The target is a 50S ribosomal protein L7ae-like protein from Clostridia.

Target sequence: MQPDLQDVQFFVGLKQSTEAIKNGTAKKAYIANDADDHIRLPFVALCNEKGVPLEFCETKEKLGKDFGISVCAACAVILK

Starting nanobody, numbered sequentially along the chain: EVQLVESGGGLVQAGGSLRLSCVASGIGSSLDWLAWYRQPPGNERDWVATIVDSLEVYADSVKGRFTVSRDNAKNTLYLQMNSLEPEDTATYYCWDFYGDIWGQGTLVTVSS

The predicted pose of the binder on its target:
Amino acid sequence: MQPDLQDVQFFVGLKQSTEAIKNGTAKKAYIANDADDHIRLPFVALCNEKGVPLEFCETKEKLGKDFGISVCAACAVILK
Amino acid sequence: EVQLVESGGGLVQAGGSLRLSCVASGIGSSLDWLAWYRQPPGNERDWVATIVDSLEVYADSVKGRFTVSRDNAKNTLYLQMNSLEPEDTATYYCWDFYGDIWGQGTLVTVSS
Repeated sequence: MQPDLQDVQFFVGLKQSTEAIKNGTAKKAYIANDADDHIRLPFVALCNEKGVPLEFCETKEKLGKDFGISVCAACAVILK
Repeated sequence: EVQLVESGGGLVQAGGSLRLSCVASGIGSSLDWLAWYRQPPGNERDWVATIVDSLEVYADSVKGRFTVSRDNAKNTLYLQMNSLEPEDTATYYCWDFYGDIWGQGTLVTVSS
């Protein structure tokens, strides 16, 4: 557990991340390089359209681990 | 509840064109993320194209040949398919991401 994570609200997963990006509450988004194209490509396009900074993570496994969950995650966002 | 109904499938010769429609109906629907998928005979369902907000995103296998569009006044998603190949033969489905709702599918057969 890191102090920064305790002070940071976030969502993990496509549905909640997409909603946050669309409604302007996402501060930064994360997408795994090995996420399936049907997830990754529209997610990247949406971040670019909405002006949300996007970081590419190596794998879904690492992304899940970085956000403190026990499963893989294709994408996530931190909130404003 | 949202319901999706695909139409426009049929038999077409290789090199031909076809336009599929997906009409959305229902109470309280949000149609901001809509997609086309296809299931070739005996195979898994594959992603074809997505329209999210105003953005069009395509699978590599269909780029330059297929165009997705939306008519919000008619709650209709379209897939314009050009330069069709036998490999495009499949049942085509539309999908509403937020409702996790699929249509019943429309069959497209491309003969050589």

Every structure and binding outcome here is a computed prediction, and none comes from an experiment.

Round 1 tries W33F, which is predicted to underperform the baseline, here the starting nanobody. Trp33, in the binder's CDR1, rests against the target's Leu14, Thr18 and Pro42. Phenylalanine keeps an aromatic ring but offers less surface, which may matter in this setting. The variant cannot be placed reliably on the target, so its contacts are unknown.

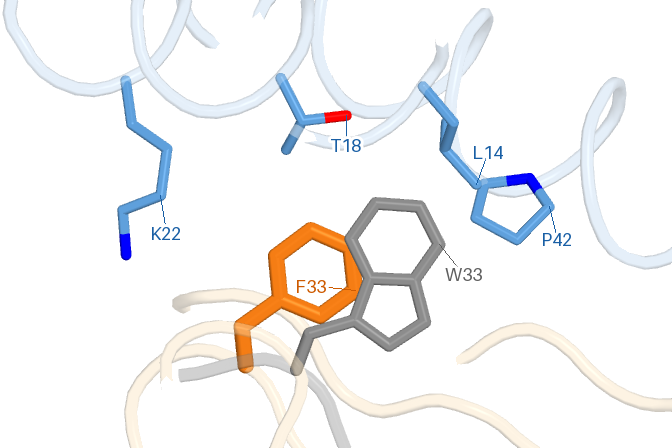
W33F near target Leu14, Thr18, Lys22 and Pro42, with the old side chain gray, the new one orange and target residues blue. Throughout, dashed lines are the polar contacts of just the one model drawn; the text follows the consensus of the predictions, so the two can differ.

Round 2 combines W33T and V57N, and the predicted hold on the target is much looser. Threonine removes the ring at position 33, while asparagine puts a polar amide where CDR2's Val57 meets the target's Leu41 and Pro42. No trustworthy binding geometry emerges. Both mutations give up nonpolar surface, and either could be responsible.

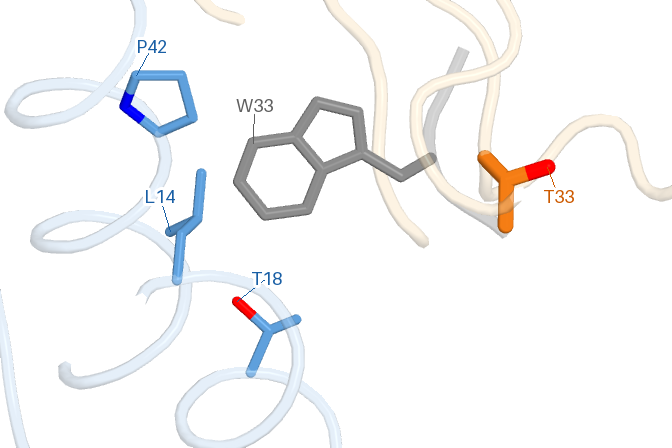
W33T laid onto the earlier design's pose, with target Leu14, Thr18 and Pro42.

In round 3, with D53E, predicted binding holds steady. Asp53 in CDR2 forms a salt bridge with the target's Lys50. The longer glutamate preserves it and also touches the target's Lys22, without evident benefit. Either acid seems to serve, and the baseline keeps aspartate.

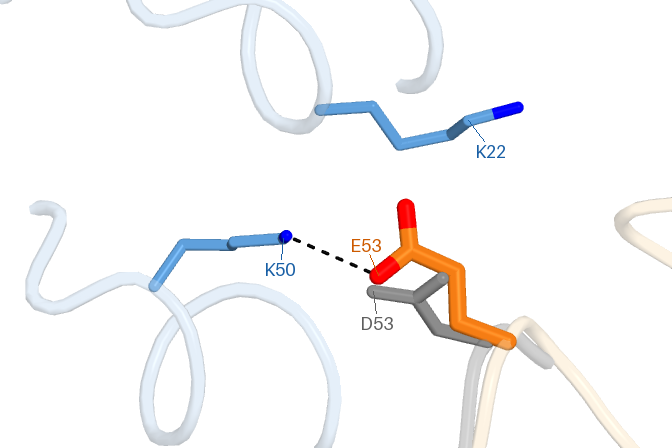
D53E with target Lys22 and Lys50.

Carrying T50F and L55Y in round 4, the nanobody is predicted to be a weaker binder than the baseline. In CDR2, Thr50 touches the target's Pro42, and Leu55 lies along a target helix at Ala45, Leu46 and Glu49. Large rings might crowd these sites, but the variant's placement is too uncertain to show that.

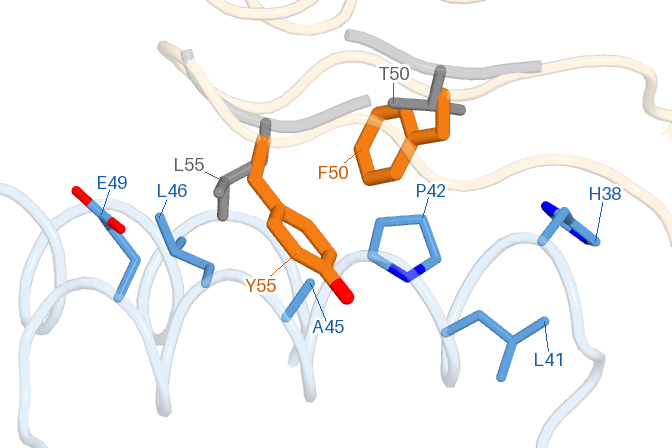
L55Y and T50F laid onto the earlier design's pose, with target His38, Leu41, Pro42, Ala45, Leu46 and Glu49.

Under V52G, in round 5, modelled binding is much worse. The binder's Val52 makes a hydrophobic contact with the target's Leu46, and without it the model finds no dependable complex. Glycine has no side chain to cover that leucine, and it may also make CDR2 more flexible.

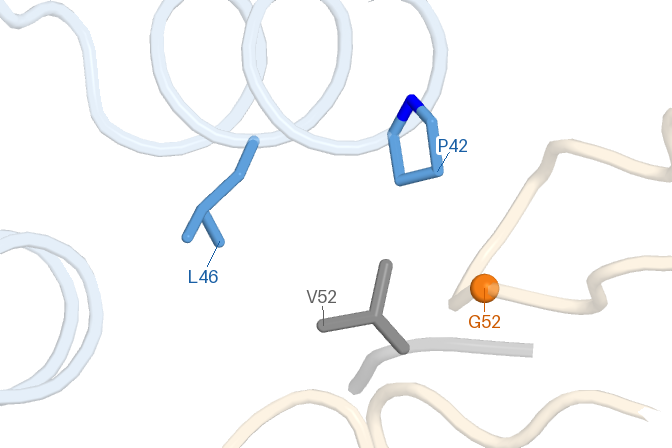
V52G with target Pro42 and Leu46.

Round 6, D53A with L55F, is a predicted loss for binding. Alanine cannot form the salt bridge to the target's Lys50, and phenylalanine again brings a ring to the site beside its Ala45, Leu46 and Glu49. The binding geometry is unresolved, and the two effects cannot be separated.

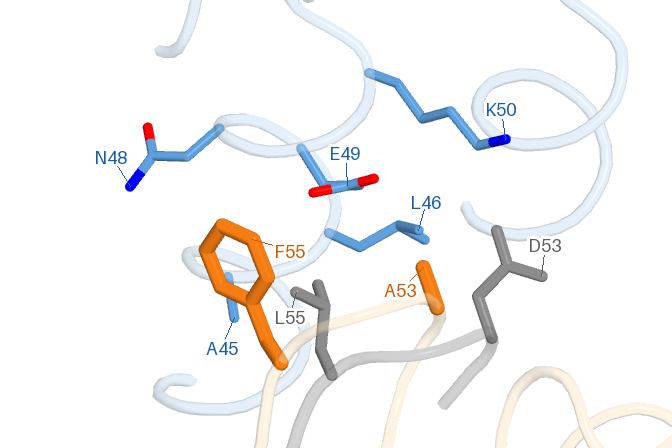
L55F and D53A with target Ala45, Leu46, Asn48, Glu49 and Lys50.

V57R, in round 7, is expected to fall far short of the baseline. A long, charged side chain replaces the compact valine that sits against the target's Leu41 and Pro42, and no convincing complex results. That nonpolar patch probably offers neither the room nor the polar partners arginine needs.

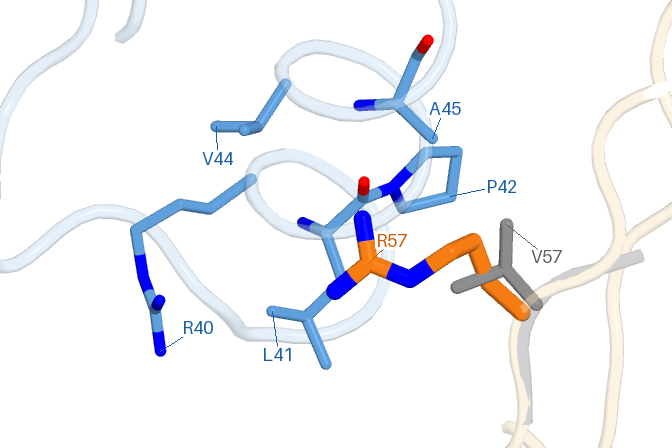
V57R laid onto the earlier design's pose, with target Arg40, Leu41, Pro42, Val44 and Ala45.

Round 8 pairs L55V with F97Y, and the predicted hold is tighter. Val55 reaches the same target residues as leucine did, Ala45, Leu46 and Glu49, with less bulk. In CDR3, Phe97 touches the target's Leu14 and Lys15, whereas Tyr97 touches Leu14 and Ile39. Meanwhile, framework residue Trp47 loses contact with the target's Asp37, and the binder's Tyr98 with the target's Glu19. Neither mutation can be credited alone, and both enter the baseline.

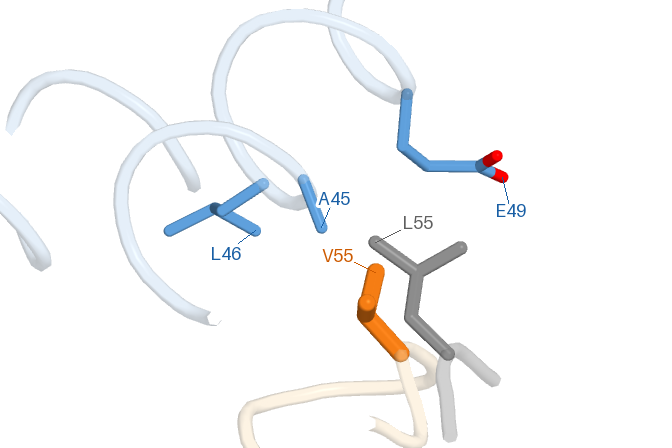
L55V with target Ala45, Leu46 and Glu49.

Round 9 returns to W33F, and predicted binding improves greatly. In this baseline, Trp33 contacts the target's Leu14, Thr18, Pro42 and Phe43, while Phe33 keeps only Leu14 and Thr18. Around it, the binder's Tyr97 gains a hydrogen bond to the backbone of the target's His38, Tyr98 makes a backbone hydrogen bond to Lys15, and Trp47 regains Asp37. The binder's Asp32 no longer leans against the target's Lys22.

The smaller ring may let its neighbors settle more favorably. Only L55V and F97Y distinguish this background from that of round 1, so a mutation's value can reverse with its surroundings. Phe33 is carried forward.

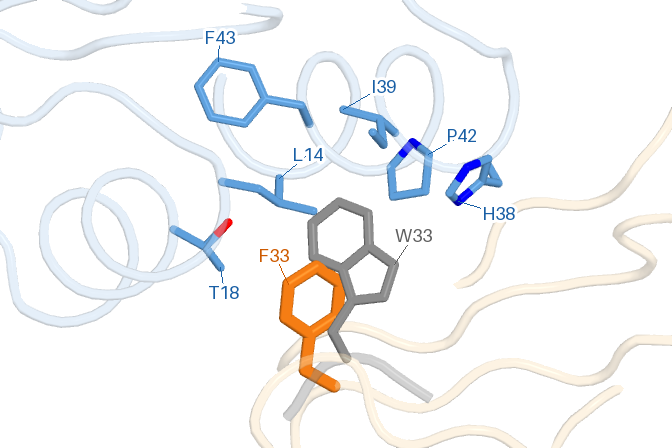
W33F with target Leu14, Thr18, His38, Ile39, Pro42 and Phe43.

Carrying E56I in round 10, the nanobody is predicted to be a stronger binder than the baseline. Neither glutamate nor isoleucine at this CDR2 position makes a consistent contact with the target, so the contacts do not explain the gain. An indirect effect on loop shape or charge is possible. Ile56 joins the baseline.

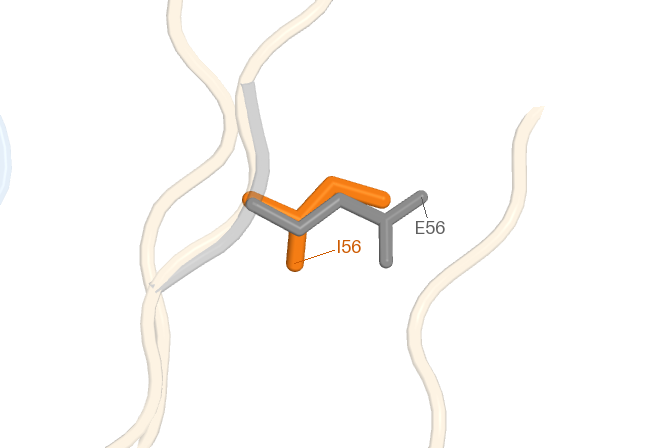
E56I, with no target residue close enough to be drawn.

Under F33I and D53A, in round 11, computed binding is much worse. The binder gives up both its ring against the target's Leu14 and Thr18 and the acid that bridges to Lys50 and touches Lys22. The model cannot settle on a complex, and the cost of each mutation remains unknown.

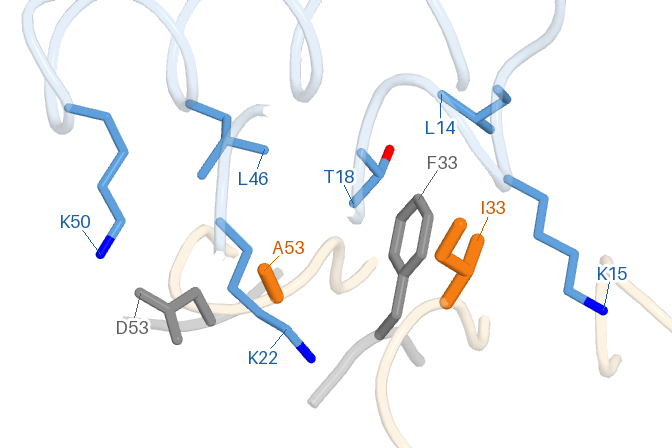
D53A and F33I with target Leu14, Lys15, Thr18, Lys22, Leu46 and Lys50.

In round 12, V57L is a large predicted loss for binding. Leucine still touches the target's Leu41 and Pro42, but the binder's Trp47 comes away from Asp37 and Leu41. In CDR3, Tyr98 trades its backbone hydrogen bond to the target's Lys15 for simple contact with Lys15 and Thr18, and Tyr97 picks up Ile39. The larger side chain may shift the whole binder, which suggests that being hydrophobic is not enough here.

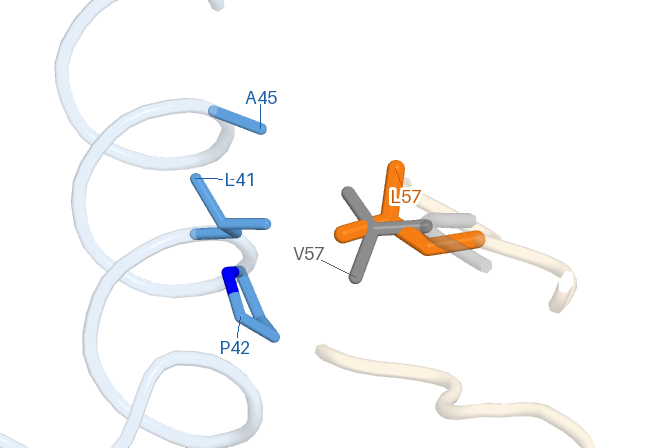
V57L with target Leu41, Pro42 and Ala45.

Round 13 introduces Y97N and Y98Q, which are predicted to underperform the baseline by a wide margin. Tyr97 lies against the target's Leu14 and His38 and hydrogen-bonds to the His38 backbone, whereas Asn97 only grazes Leu14 and Lys15. Tyr98 lies against the target's Glu19 and hydrogen-bonds to it and to Lys22, but Gln98 retains just the backbone bond to Lys15. The amides apparently lack the tyrosines' reach and surface, and a new hydrogen bond from the binder's Ser54 to the target's Glu49 does not compensate.

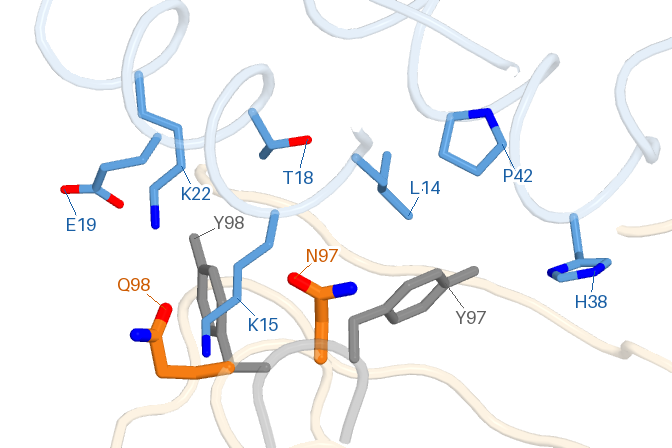
Y98Q and Y97N with target Leu14, Lys15, Thr18, Glu19, Lys22, His38 and Pro42.

Round 14 makes Y98S alone, and the modelled hold is much looser. The backbone bond to the target's Lys15 survives and the binder's Ser54 again bonds to Glu49, but the interactions with Glu19 and Lys22 disappear. This isolates the importance of Tyr98, whose ring probably both supplies surface and carries its hydroxyl out to those charged partners.

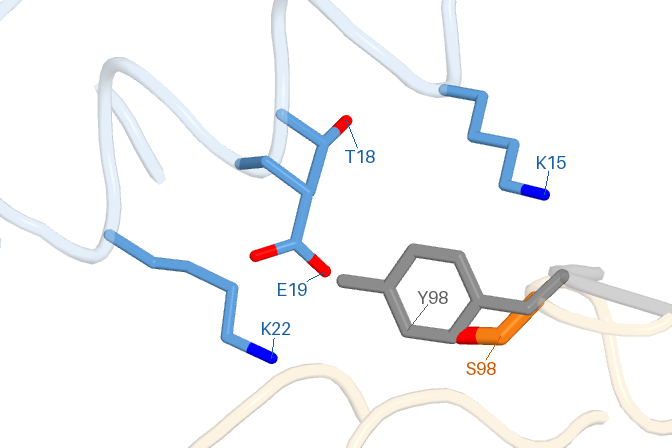
Y98S with target Lys15, Thr18, Glu19 and Lys22.

With T50S in round 15, predicted binding deteriorates. Serine still touches the target's Pro42 but lacks threonine's methyl group. The binder's Phe33, Tyr97 and Tyr98 gain contacts with the target's Pro42, Ile39 and Lys15, respectively, while Tyr98 loses its hydrogen bond to Lys22. The methyl may help seat the binder, and extra contacts need not mean a better fit.

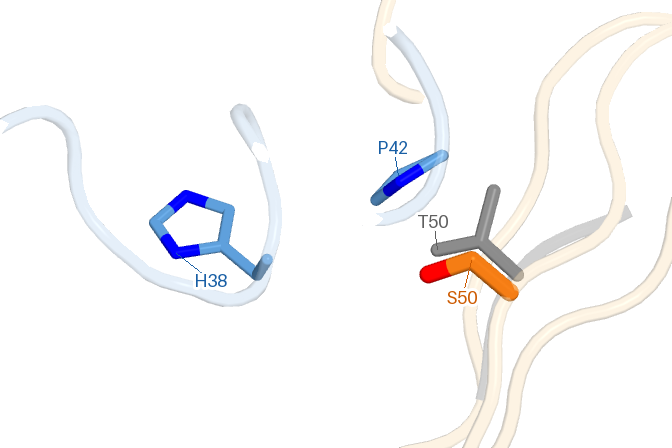
T50S with target His38 and Pro42.

Carrying V57T in round 16, the nanobody is expected to bind far more weakly than the baseline. Threonine resembles valine in shape and still meets the target's Leu41 and Pro42, but it brings a hydroxyl to that nonpolar patch. The binder's Trp47 now touches Pro42. Tyr98 moves against the target's Lys15 and Thr18, losing its hydrogen bonds to Lys15 and Lys22 and its close fit against Glu19. Together with the arginine and leucine results, this suggests that position 57 is sensitive to both polarity and size.

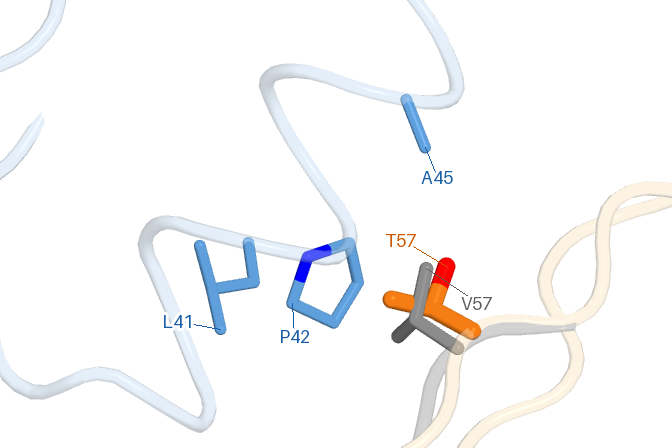
V57T with target Leu41, Pro42 and Ala45.

Under V52L and Y97E, in round 17, predicted binding is worse. Leu52 keeps valine's contacts with the target's Pro42 and Leu46 and extends to Thr18. Glu97 stays beside the target's Leu14 but loses His38, hydrogen bond included, and the binder's Tyr98 loses its backbone bond to Lys15. Exchanging a ring for a charge next to a leucine is a plausible cause, though the larger residue at 52 could contribute.

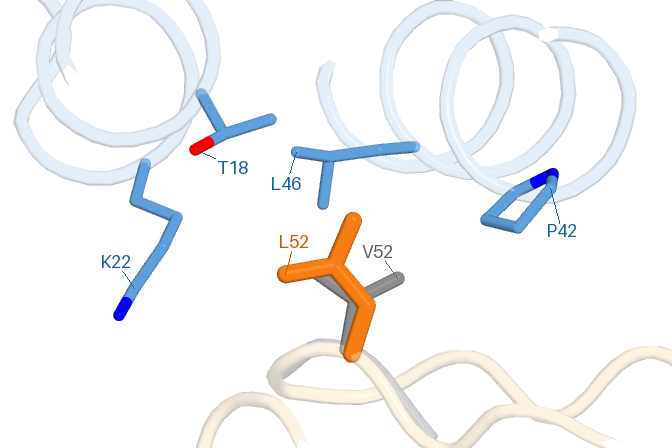
V52L with target Thr18, Lys22, Pro42 and Leu46.

The best design overall is the baseline from round 10, carrying W33F, L55V, E56I and F97Y. It has a confidently modelled interface and is predicted to bind far better than the starting nanobody.

Final sequence: EVQLVESGGGLVQAGGSLRLSCVASGIGSSLDFLAWYRQPPGNERDWVATIVDSVIVYADSVKGRFTVSRDNAKNTLYLQMNSLEPEDTATYYCWDYYGDIWGQGTLVTVSS

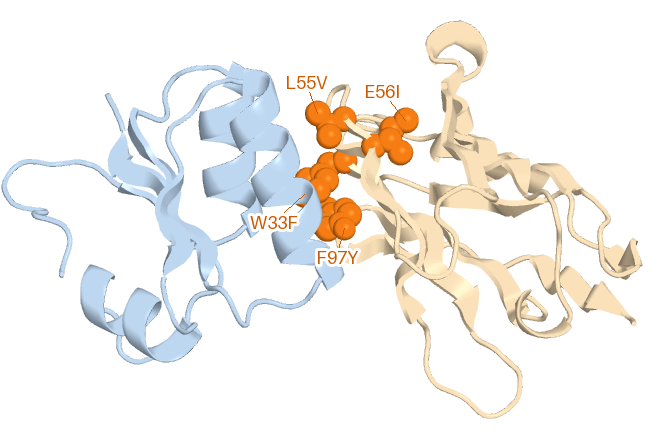
The whole final complex, with the target pale blue, the binder pale orange and the side chains that differ from the start as orange spheres.

The predictions favor a binder that fits closely over the target's helical patch of Leu14, Leu41, Pro42 and Leu46, with polar partners around it. In CDR2, that means compact side chains: threonine at 50, valine at 52 and 55, and valine at 57, where every replacement tried fares much worse. Framework Trp47 covers the target's Asp37, His38 and Leu41. Aromatic residues suit binder positions 33, 97 and 98: phenylalanine against Leu14 and Thr18 once Val55 and Tyr97 are present, one tyrosine bonding to the His38 backbone, and another reaching Glu19 and Lys22. The binder's Asp32 and an acid at 53 pair with the target's Lys22 and Lys50, and isoleucine at 56 helps without steady contact.

The predictions disfavor shrinking Thr50, Val52 or Tyr98, and adding size or polarity at 57. On the weaker evidence of paired mutations, they also disfavor rings at 50 or 55, losing the ring at 33 or 97, and removing the charge at 53.